Biochemist: The target is the co-chaperonin GroES (HSP10) from an uncultured Caudovirales phage: MSEVTPIRKQILVAQIARQTVSSGGIIIEGARSVANNETARVLAIGSEVTDVQVGDEVLLDWAKGSPVTIDGQQRIIIKEEFIIAVIDRD

The starting binder is an antibody Fv, with each chain numbered sequentially: VH: EVQLQESGPSLVKPSQTLSLTCSVTGDSITSNFWNWIRKFPGNKLEYMGYINHNGITRYNPSLESRISITRDTSKNQYYLQLNSVTTEDTATYFCARWKNFPELDYWGQGTTLTVSS VL: QAVVTQESALTTSPGETVTLTCRSSTGAITDDTLINWVQEKPDHLFTGLIGGIFTRLPGVPARFSGSLIGDKAALTITGAQTEDEAIYFCALLLSRHMVFGGGTKLTVL

Predicted complex (target, then binder):
Amino acid sequence: MSEVTPIRKQILVAQIARQTVSSGGIIIEGARSVANNETARVLAIGSEVTDVQVGDEVLLDWAKGSPVTIDGQQRIIIKEEFIIAVIDRD
Amino acid sequence: EVQLQESGPSLVKPSQTLSLTCSVTGDSITSNFWNWIRKFPGNKLEYMGYINHNGITRYNPSLESRISITRDTSKNQYYLQLNSVTTEDTATYFCARWKNFPELDYWGQGTTLTVSS
Amino acid sequence: QAVVTQESALTTSPGETVTLTCRSSTGAITDDTLINWVQEKPDHLFTGLIGGIFTRLPGVPARFSGSLIGDKAALTITGAQTEDEAIYFCALLLSRHMVFGGGTKLTVL
Repeated sequence: MSEVTPIRKQILVAQIARQTVSSGGIIIEGARSVANNETARVLAIGSEVTDVQVGDEVLLDWAKGSPVTIDGQQRIIIKEEFIIAVIDRD
Repeated sequence: EVQLQESGPSLVKPSQTLSLTCSVTGDSITSNFWNWIRKFPGNKLEYMGYINHNGITRYNPSLESRISITRDTSKNQYYLQLNSVTTEDTATYFCARWKNFPELDYWGQGTTLTVSS
Repeated sequence: QAVVTQESALTTSPGETVTLTCRSSTGAITDDTLINWVQEKPDHLFTGLIGGIFTRLPGVPARFSGSLIGDKAALTITGAQTEDEAIYFCALLLSRHMVFGGGTKLTVL
């Protein structure tokens, strides 16, 4: 099991996959239309991060993220400054 | 090996403040997330809240008006205060580590606290 | 007001495969849901089994695995042993705090 702890103001996130599939396995319209509205889950935070916490759902500037593979899963490391907003769905 | 140990009084009167200490060895409380969890009679667990490596806290909304979690990094301890207790706060209280990748891996032995006149 | 629901009790035998489930009242559990499975043995001995998304914690026997089954999280014990008799709790990180299920008492006879 690999542990990756972001340093300083880096944040490790997982892209939240949103796929709408009918009972017949057909991809429902709109799956690609949400690409600009894709969100991420904060998995780990660097020691200097203050504006988000582990477990938050966030909007971020994907162009500023660095892809990494951790235990066969693609993740993104991104600086705190490129997190746009925390989403509260309660 | 990481070890957590709860300490504090075993009996508190209604309307008083309960105060518990978690002493941590094998890790620094300036890393990871440090949690309080309680187990009621009848085996129900309730998550109470955490204090993280930066001293930032988050609380269970149901307790937010009464709870405070603090720390002393020089002693490697963190603390629970719960104000205005009632008999419904009678429980076994646990401290637990939540790694920065959220994994509740190490737990204390628990300390039972009774709220009674 | 999230409620996390688990089976109250299950019985299995040594060598059998048993699956415990965990359901959220707020919606389907997905592969980006932060979940913990913990084991409680007598004298309040809590041990973490699964954390993060579905990651087995260090030192946890390989017979324990986490997964999704439909809209539920699942803990599977492949080849249960008598020492696996315990109460198993799932916990989900929902709405910025963790919510525990009611626990499943597993009996191994």

Where does it sit?

Structural biologist: On strands and loops that combine nonpolar residues, including Ile16, Leu43 and Val54, with polar ones such as Glu3, Gln53, Asp56 and Asp90. Heavy CDR-H2 lies along target residues 45 to 56, CDR-H3 reaches Leu43 and Glu3, and the light chain spans Ile16 to the C-terminus. All structures and effects here are computed, from comparisons of predicted interfaces, and none is measured.

Biochemist: What happens with heavy Ile56→Thr + Asn100→Gln?

Structural biologist: The pair is disfavored by the calculation. In the starting design, Ile56 in CDR-H2 rests on target Thr50, while Asn100 in CDR-H3 touches Ala44 and hydrogen-bonds to the Ile45 backbone. The variant has no reliable placement. A smaller nonpolar surface or an overlong amide could be responsible.

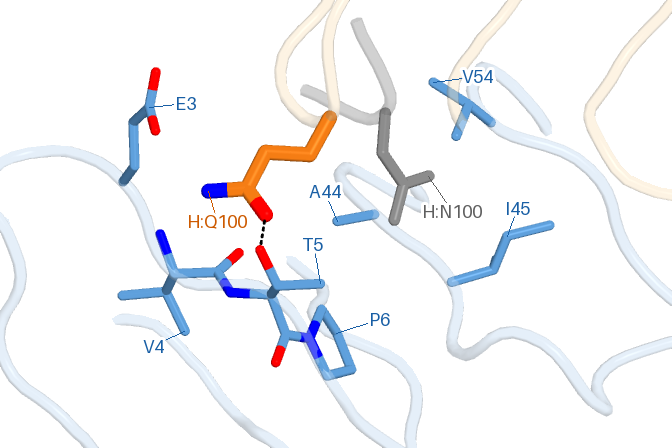
Heavy Asn100→Gln near target Ala44 and Ile45, with the old side chain gray, the new one orange and target residues blue. Each close-up shows one of several predicted models, with close polar atoms joined by dashes; the discussion ignores those that don't recur across predictions.

Biochemist: And light Ser95→Thr, in CDR-L3?

Structural biologist: Computed binding goes down. The serine lies against target Asp90 and hydrogen-bonds to it. Threonine keeps a hydroxyl, so its added methyl may be awkward in this arrangement, but the variant's position is too uncertain to tell.

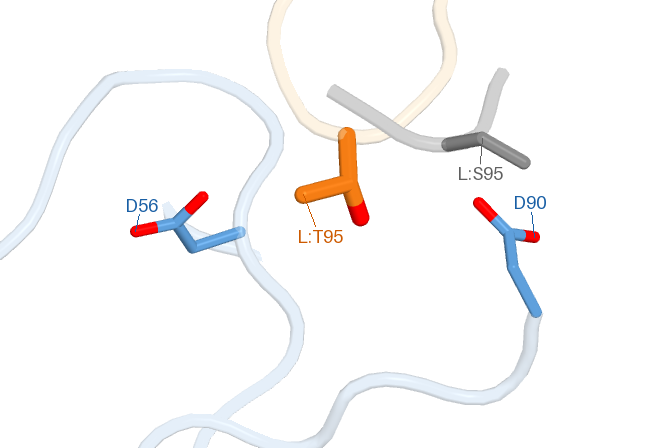
Light Ser95→Thr, laid onto the earlier design's pose, near target Asp56 and Asp90.

Biochemist: What about heavy Phe33→Tyr + Phe101→Tyr?

Structural biologist: They are predicted to boost binding, and this becomes the working design. Position 33 in CDR-H1 keeps its contact with target Val54 and adds hydrogen bonds to that residue's backbone and to Gln53, which loses its bond to heavy Tyr50. Position 101 in CDR-H3, previously against Leu43, now also covers Leu12 and Ala44 and bonds to the Val4 backbone. Both rings plausibly benefit from polar partners beside nonpolar surface, though the pair cannot apportion credit.

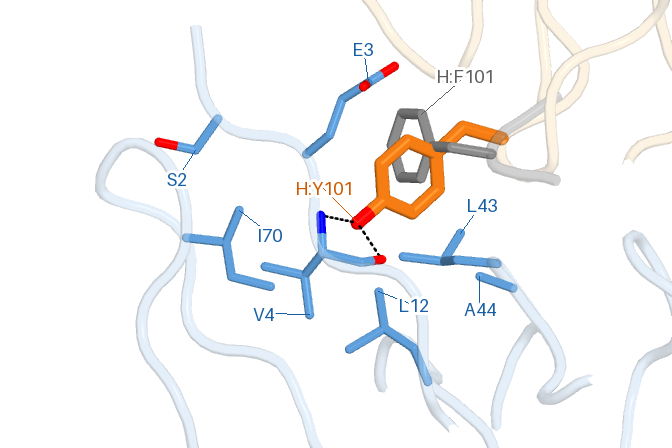
Heavy Phe101→Tyr among target Val4, Leu12, Leu43 and Ala44.

Biochemist: How does heavy Arg58→Lys fare, in CDR-H2?

Structural biologist: It is predicted to destabilize the complex. The arginine lies on target Gln53 and forms a salt bridge with Asp56; with lysine, no dependable pose emerges. Since the charge is retained, arginine's reach and flat guanidinium probably matter.

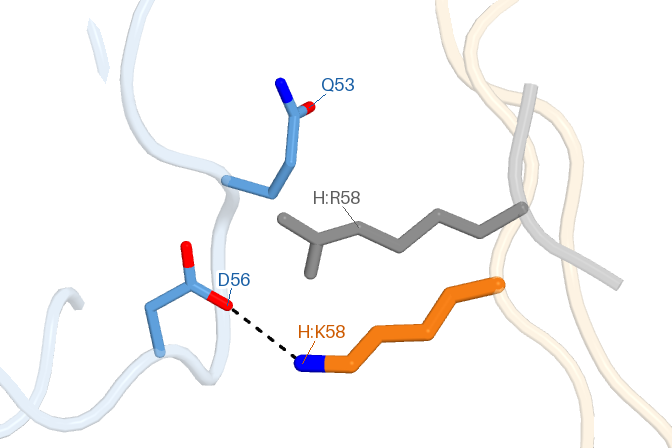
Heavy Arg58→Lys beside target Gln53 and Asp56.

Biochemist: And light Leu34→Trp, in CDR-L1?

Structural biologist: Computed binding falls. The leucine sits against target Arg41 in the working design, and the variant cannot be placed with confidence. The indole may be too bulky for that space.

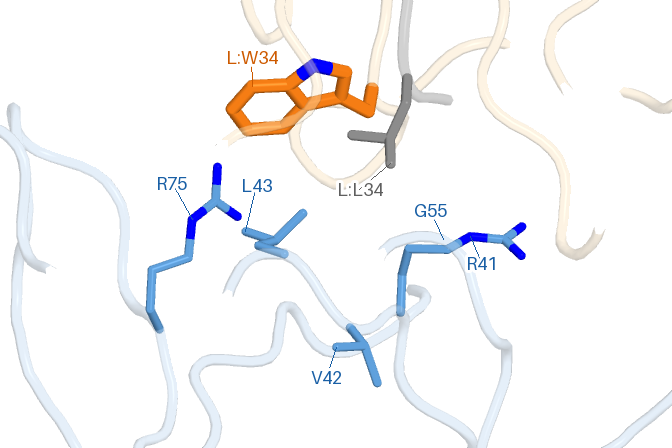
Light Leu34→Trp near target Arg41 and Leu43.

Biochemist: What does light Ser95→Thr do on this working design?

Structural biologist: Predicted binding is essentially unchanged, so serine stays. Here it touches target Asp90 without the earlier hydrogen bond, while threonine only grazes residues including Asp56 and Glu57. Heavy Tyr101 also gains contact with Glu3. Perhaps threonine costs less when there is no bond to disturb.

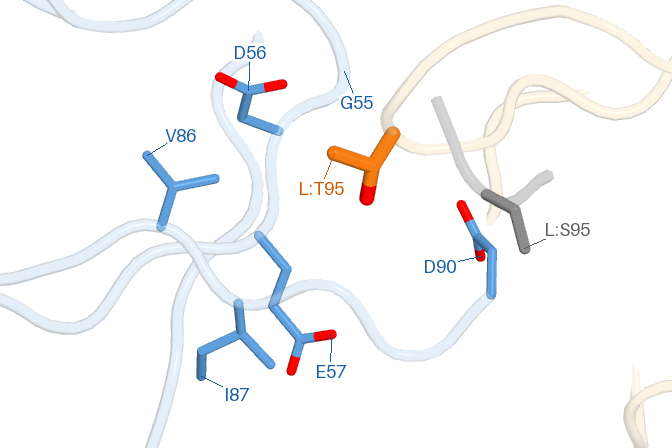
Light Ser95→Thr near target Asp56, Glu57 and Asp90.

Biochemist: What comes of heavy Tyr101→Trp + light Leu93→Gln?

Structural biologist: The calculation disfavors them. Tryptophan still covers target Leu12 and Leu43 but gives up Ala44 and the Val4 backbone bond. In CDR-L3, glutamine only brushes Gly55, where leucine made firm contact. Heavy Trp98 picks up Val54, evidently without compensating. Either the missing hydroxyl or the looser light-chain fit could explain it.

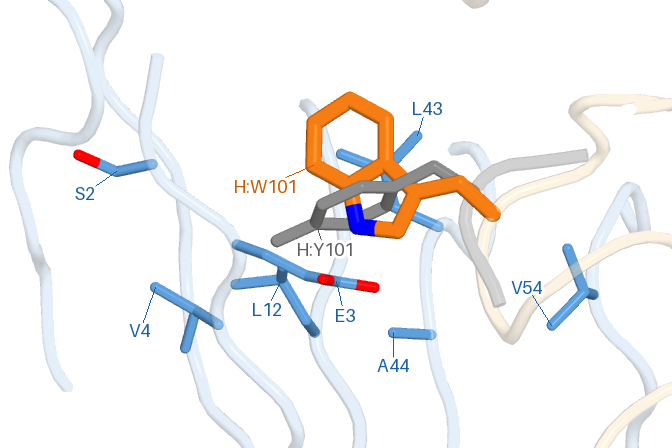
Heavy Tyr101→Trp near target Val4, Leu12, Leu43 and Ala44.

Biochemist: And heavy Tyr50→Leu + light Asp32→Tyr?

Structural biologist: Computed binding drops sharply. Tyr50 in CDR-H2 only skims target Gln53, and Asp32 in CDR-L1 rests on Ile16. The variant has no trustworthy pose, and those modest contacts do not explain so large a loss.

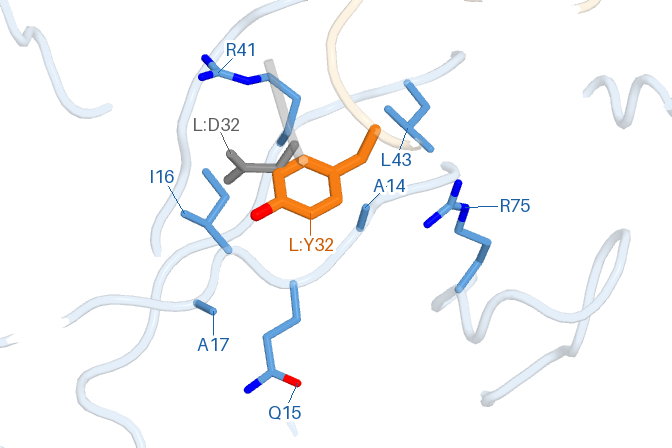
Light Asp32→Tyr near target Ile16 and Arg41.

Biochemist: What about heavy Pro102→Glu + light Leu34→Arg?

Structural biologist: These are strongly disfavored by the calculation. Pro102 in CDR-H3 contacts target Val54, and Leu34 contacts Arg41. The new arrangement is unresolved, but putting one charge beside a valine and another beside a like charge could well be costly.

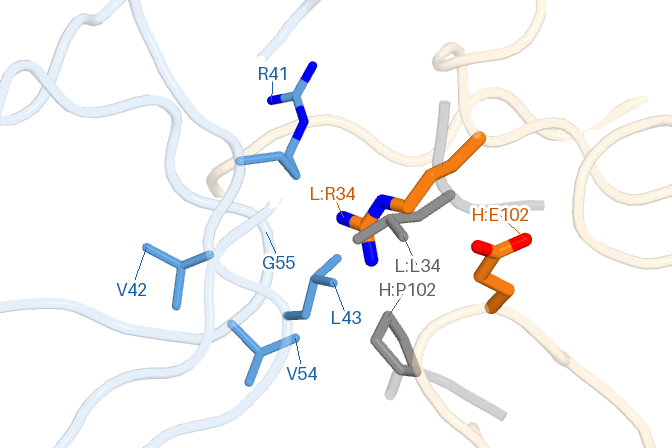
Light Leu34→Arg and heavy Pro102→Glu near target Arg41, Leu43 and Val54.

Biochemist: And light Leu34→Phe alone?

Structural biologist: It is predicted to diminish binding greatly. Leucine's contact with target Arg41 again gives way to an uncertain pose. Phenylalanine is nonpolar too, so shape seems important, although size alone cannot explain why it fares worse than tryptophan.

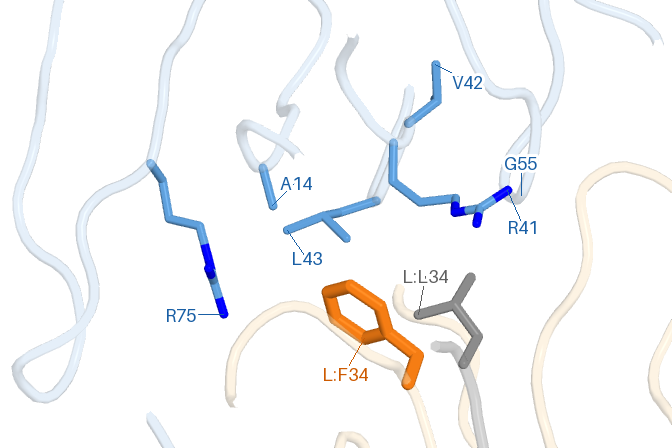
Light Leu34→Phe near target Arg41 and Leu43.

Biochemist: How about heavy Ile56→Leu + light Asp32→Ser?

Structural biologist: Computed binding declines. Ile56 lies across target Thr50 and Gln53, and Asp32 against Ile16; the variant yields no firm placement. Isoleucine's branching or aspartate's charge might matter, but their effects are entangled.

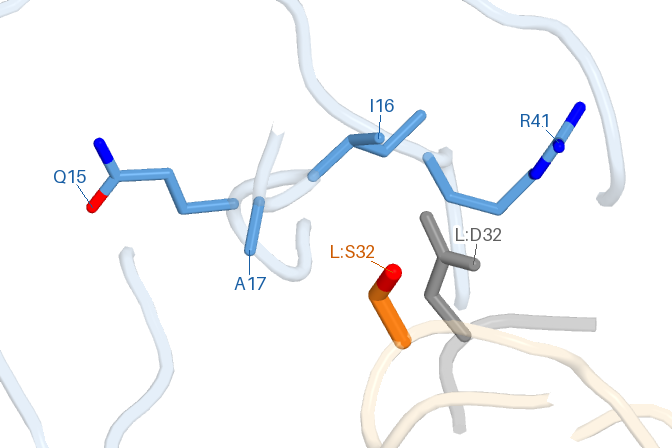
Light Asp32→Ser near target Ile16 and Arg41.

Biochemist: What happens with light Asp32→Glu + Leu94→Gly?

Structural biologist: The pair is predicted to stabilize the complex, and both carry into the working design. Glutamate keeps the contact with target Ile16, while position 94 in CDR-L3 has no consistent contact before or after. Elsewhere, heavy Tyr101 gains Glu3 and heavy Lys99 loses its salt bridge to it. The contacts offer no clear explanation; a longer acid near Arg41 or a more flexible loop might help.

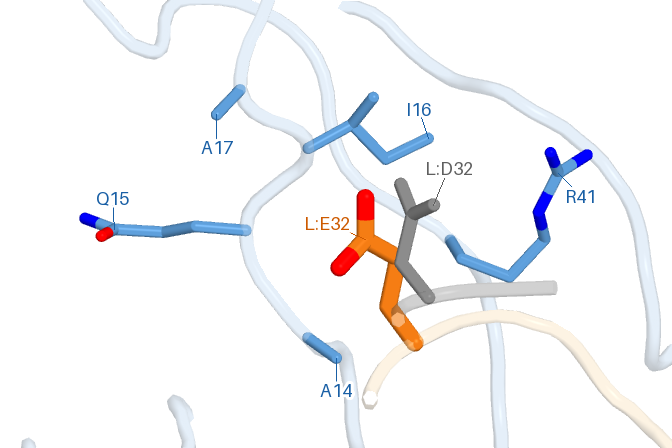
Light Asp32→Glu near target Ile16 and Arg41.

Biochemist: And heavy Trp98→Met, in CDR-H3?

Structural biologist: Computed binding holds about level, and tryptophan remains. It has no persistent target contact here, and methionine just grazes Val54. Light Ser95 gains a bond to the Glu57 backbone, heavy Tyr101 loses its Val4 bond, and heavy Glu103 no longer sits near the like-charged Glu3. These shifts may cancel.

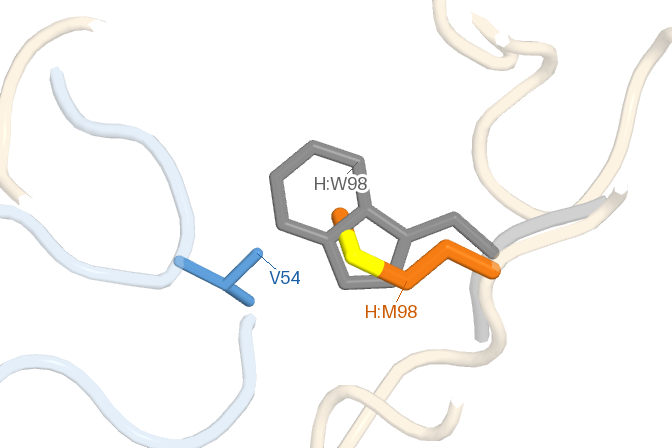
Heavy Trp98→Met beside target Val54.

Biochemist: What does heavy Pro102→Gly do?

Structural biologist: Computed binding goes up, making this the working design. Glycine retains little of proline's contact with target Val54, but light Thr55 in CDR-L2 now touches and hydrogen-bonds to Glu3, and light Ser95 bonds to the Glu57 backbone. Heavy His53 loses Ser47, and light Leu34 loses Arg41. Removing the ring may let the surrounding loops settle better.

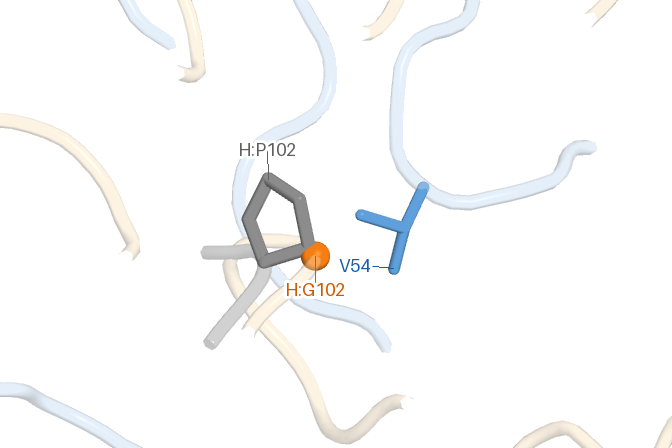
Heavy Pro102→Gly beside target Val54.

Biochemist: What if heavy position 33 reverts, with Tyr33→Phe?

Structural biologist: The calculation is indifferent, so tyrosine stays. Phenylalanine keeps the packing on target Val54 but loses both hydrogen bonds and the Gln53 contact, while heavy His53 regains Ser47. The hydroxyl looks dispensable here, which suggests Tyr101 supplied the earlier gain, although the background has since changed.

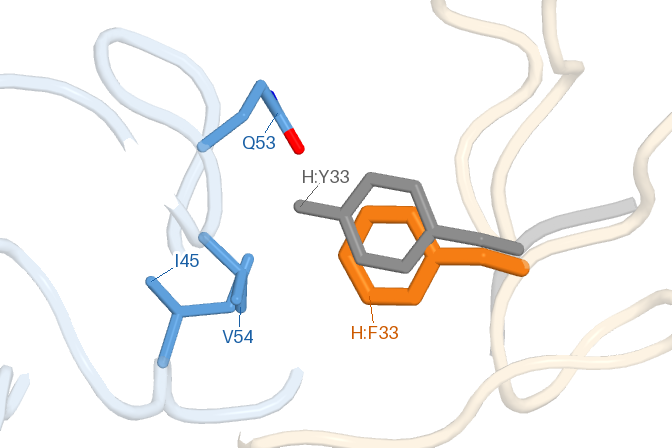
Heavy Tyr33→Phe near target Gln53 and Val54.

Biochemist: And heavy Tyr101→Leu + Glu103→Gln?

Structural biologist: They are predicted to diminish binding. Leucine keeps the packing and backbone bond with target Leu43 but loses Glu3, Leu12, Ala44 and the Val4 bond. Glutamine, also in CDR-H3, removes a like charge near Glu3 and makes no lasting contact. Light Thr55 loses its packing on Glu3, and light Ser95 trades its Glu57 bond for contact with Asp56. Losing tyrosine's broad footprint probably outweighs any relief of repulsion.

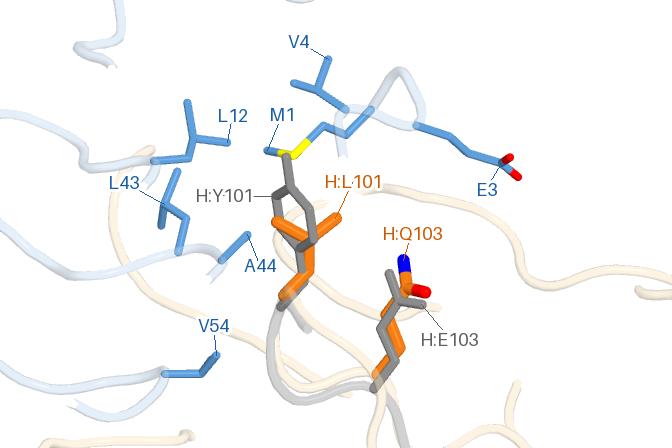
Heavy Tyr101→Leu and Glu103→Gln near target Glu3, Val4, Leu12 and Leu43.

Biochemist: How does heavy Tyr50→Arg fare?

Structural biologist: It is favored by the calculation and joins the working design. Where tyrosine hardly reached target Gln53, arginine hydrogen-bonds to it. Heavy Tyr33 and Asn52 give up their own bonds to Gln53, and heavy His53 gains one to the Val49 backbone. A long, flexible donor may simply suit that amide better.

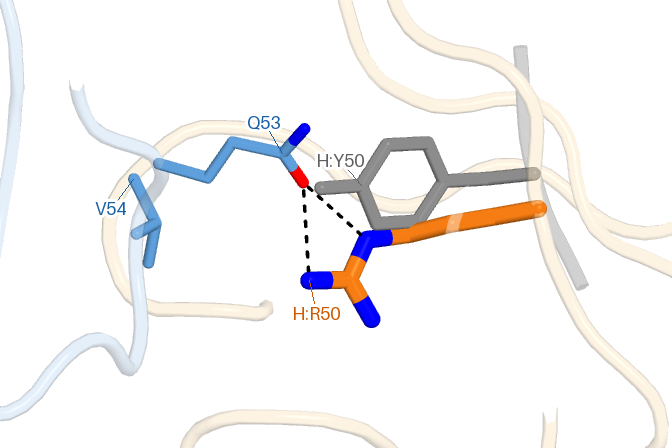
Heavy Tyr50→Arg near target Gln53 and Val54.

Biochemist: Which design comes out best overall?

Structural biologist: That one, with heavy Phe33→Tyr + Tyr50→Arg + Phe101→Tyr + Pro102→Gly and light Asp32→Glu + Leu94→Gly. Its interface is confidently modelled, and its predicted binding is far above the starting design's. Its sequence is: VH: EVQLQESGPSLVKPSQTLSLTCSVTGDSITSNYWNWIRKFPGNKLEYMGRINHNGITRYNPSLESRISITRDTSKNQYYLQLNSVTTEDTATYFCARWKNYGELDYWGQGTTLTVSS VL: QAVVTQESALTTSPGETVTLTCRSSTGAITDETLINWVQEKPDHLFTGLIGGIFTRLPGVPARFSGSLIGDKAALTITGAQTEDEAIYFCALLGSRHMVFGGGTKLTVL

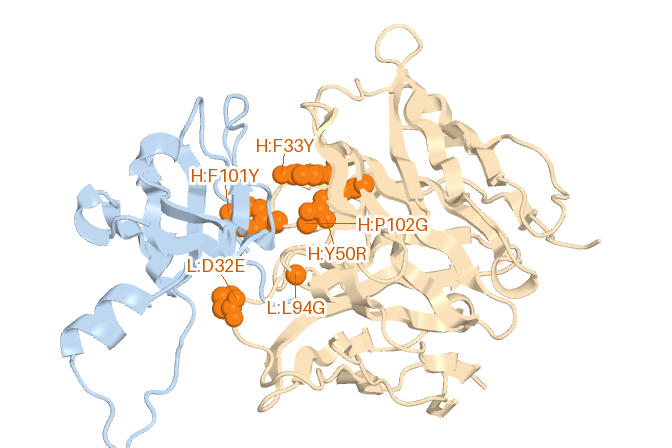
The final complex, with the target pale blue, the binder pale orange and the side chains that differ from the start as orange spheres.

Biochemist: So what does this target want from a binder?

Structural biologist: The predictions favor nonpolar cover for target Leu43 and Val54, edged with hydrogen bonds to exposed backbone. Tyrosine at heavy 101 spans Leu12, Leu43 and Ala44 while bonding to Val4, and heavy Asn100 bonds to Ile45. Either tyrosine or phenylalanine at heavy 33 covers Val54, helped by light Leu93. Light 34, which ends up against Leu43, does best as leucine.

Around that center, they favor long polar side chains: arginine at heavy 50 for Gln53 and at heavy 58 for Asp56. In the final model, light Arg96 also pairs with Asp88 and light Glu32 with Arg41, though neither salt bridge is tested alone. Glycine suits heavy 102, apparently by making room or freeing the loop.

They argue against aromatic rings at light 34 and lysine at heavy 58. Less certainly, because the evidence comes from paired substitutions, they discourage new charges at light 34 or heavy 102, and replacing heavy Ile56 or Tyr101.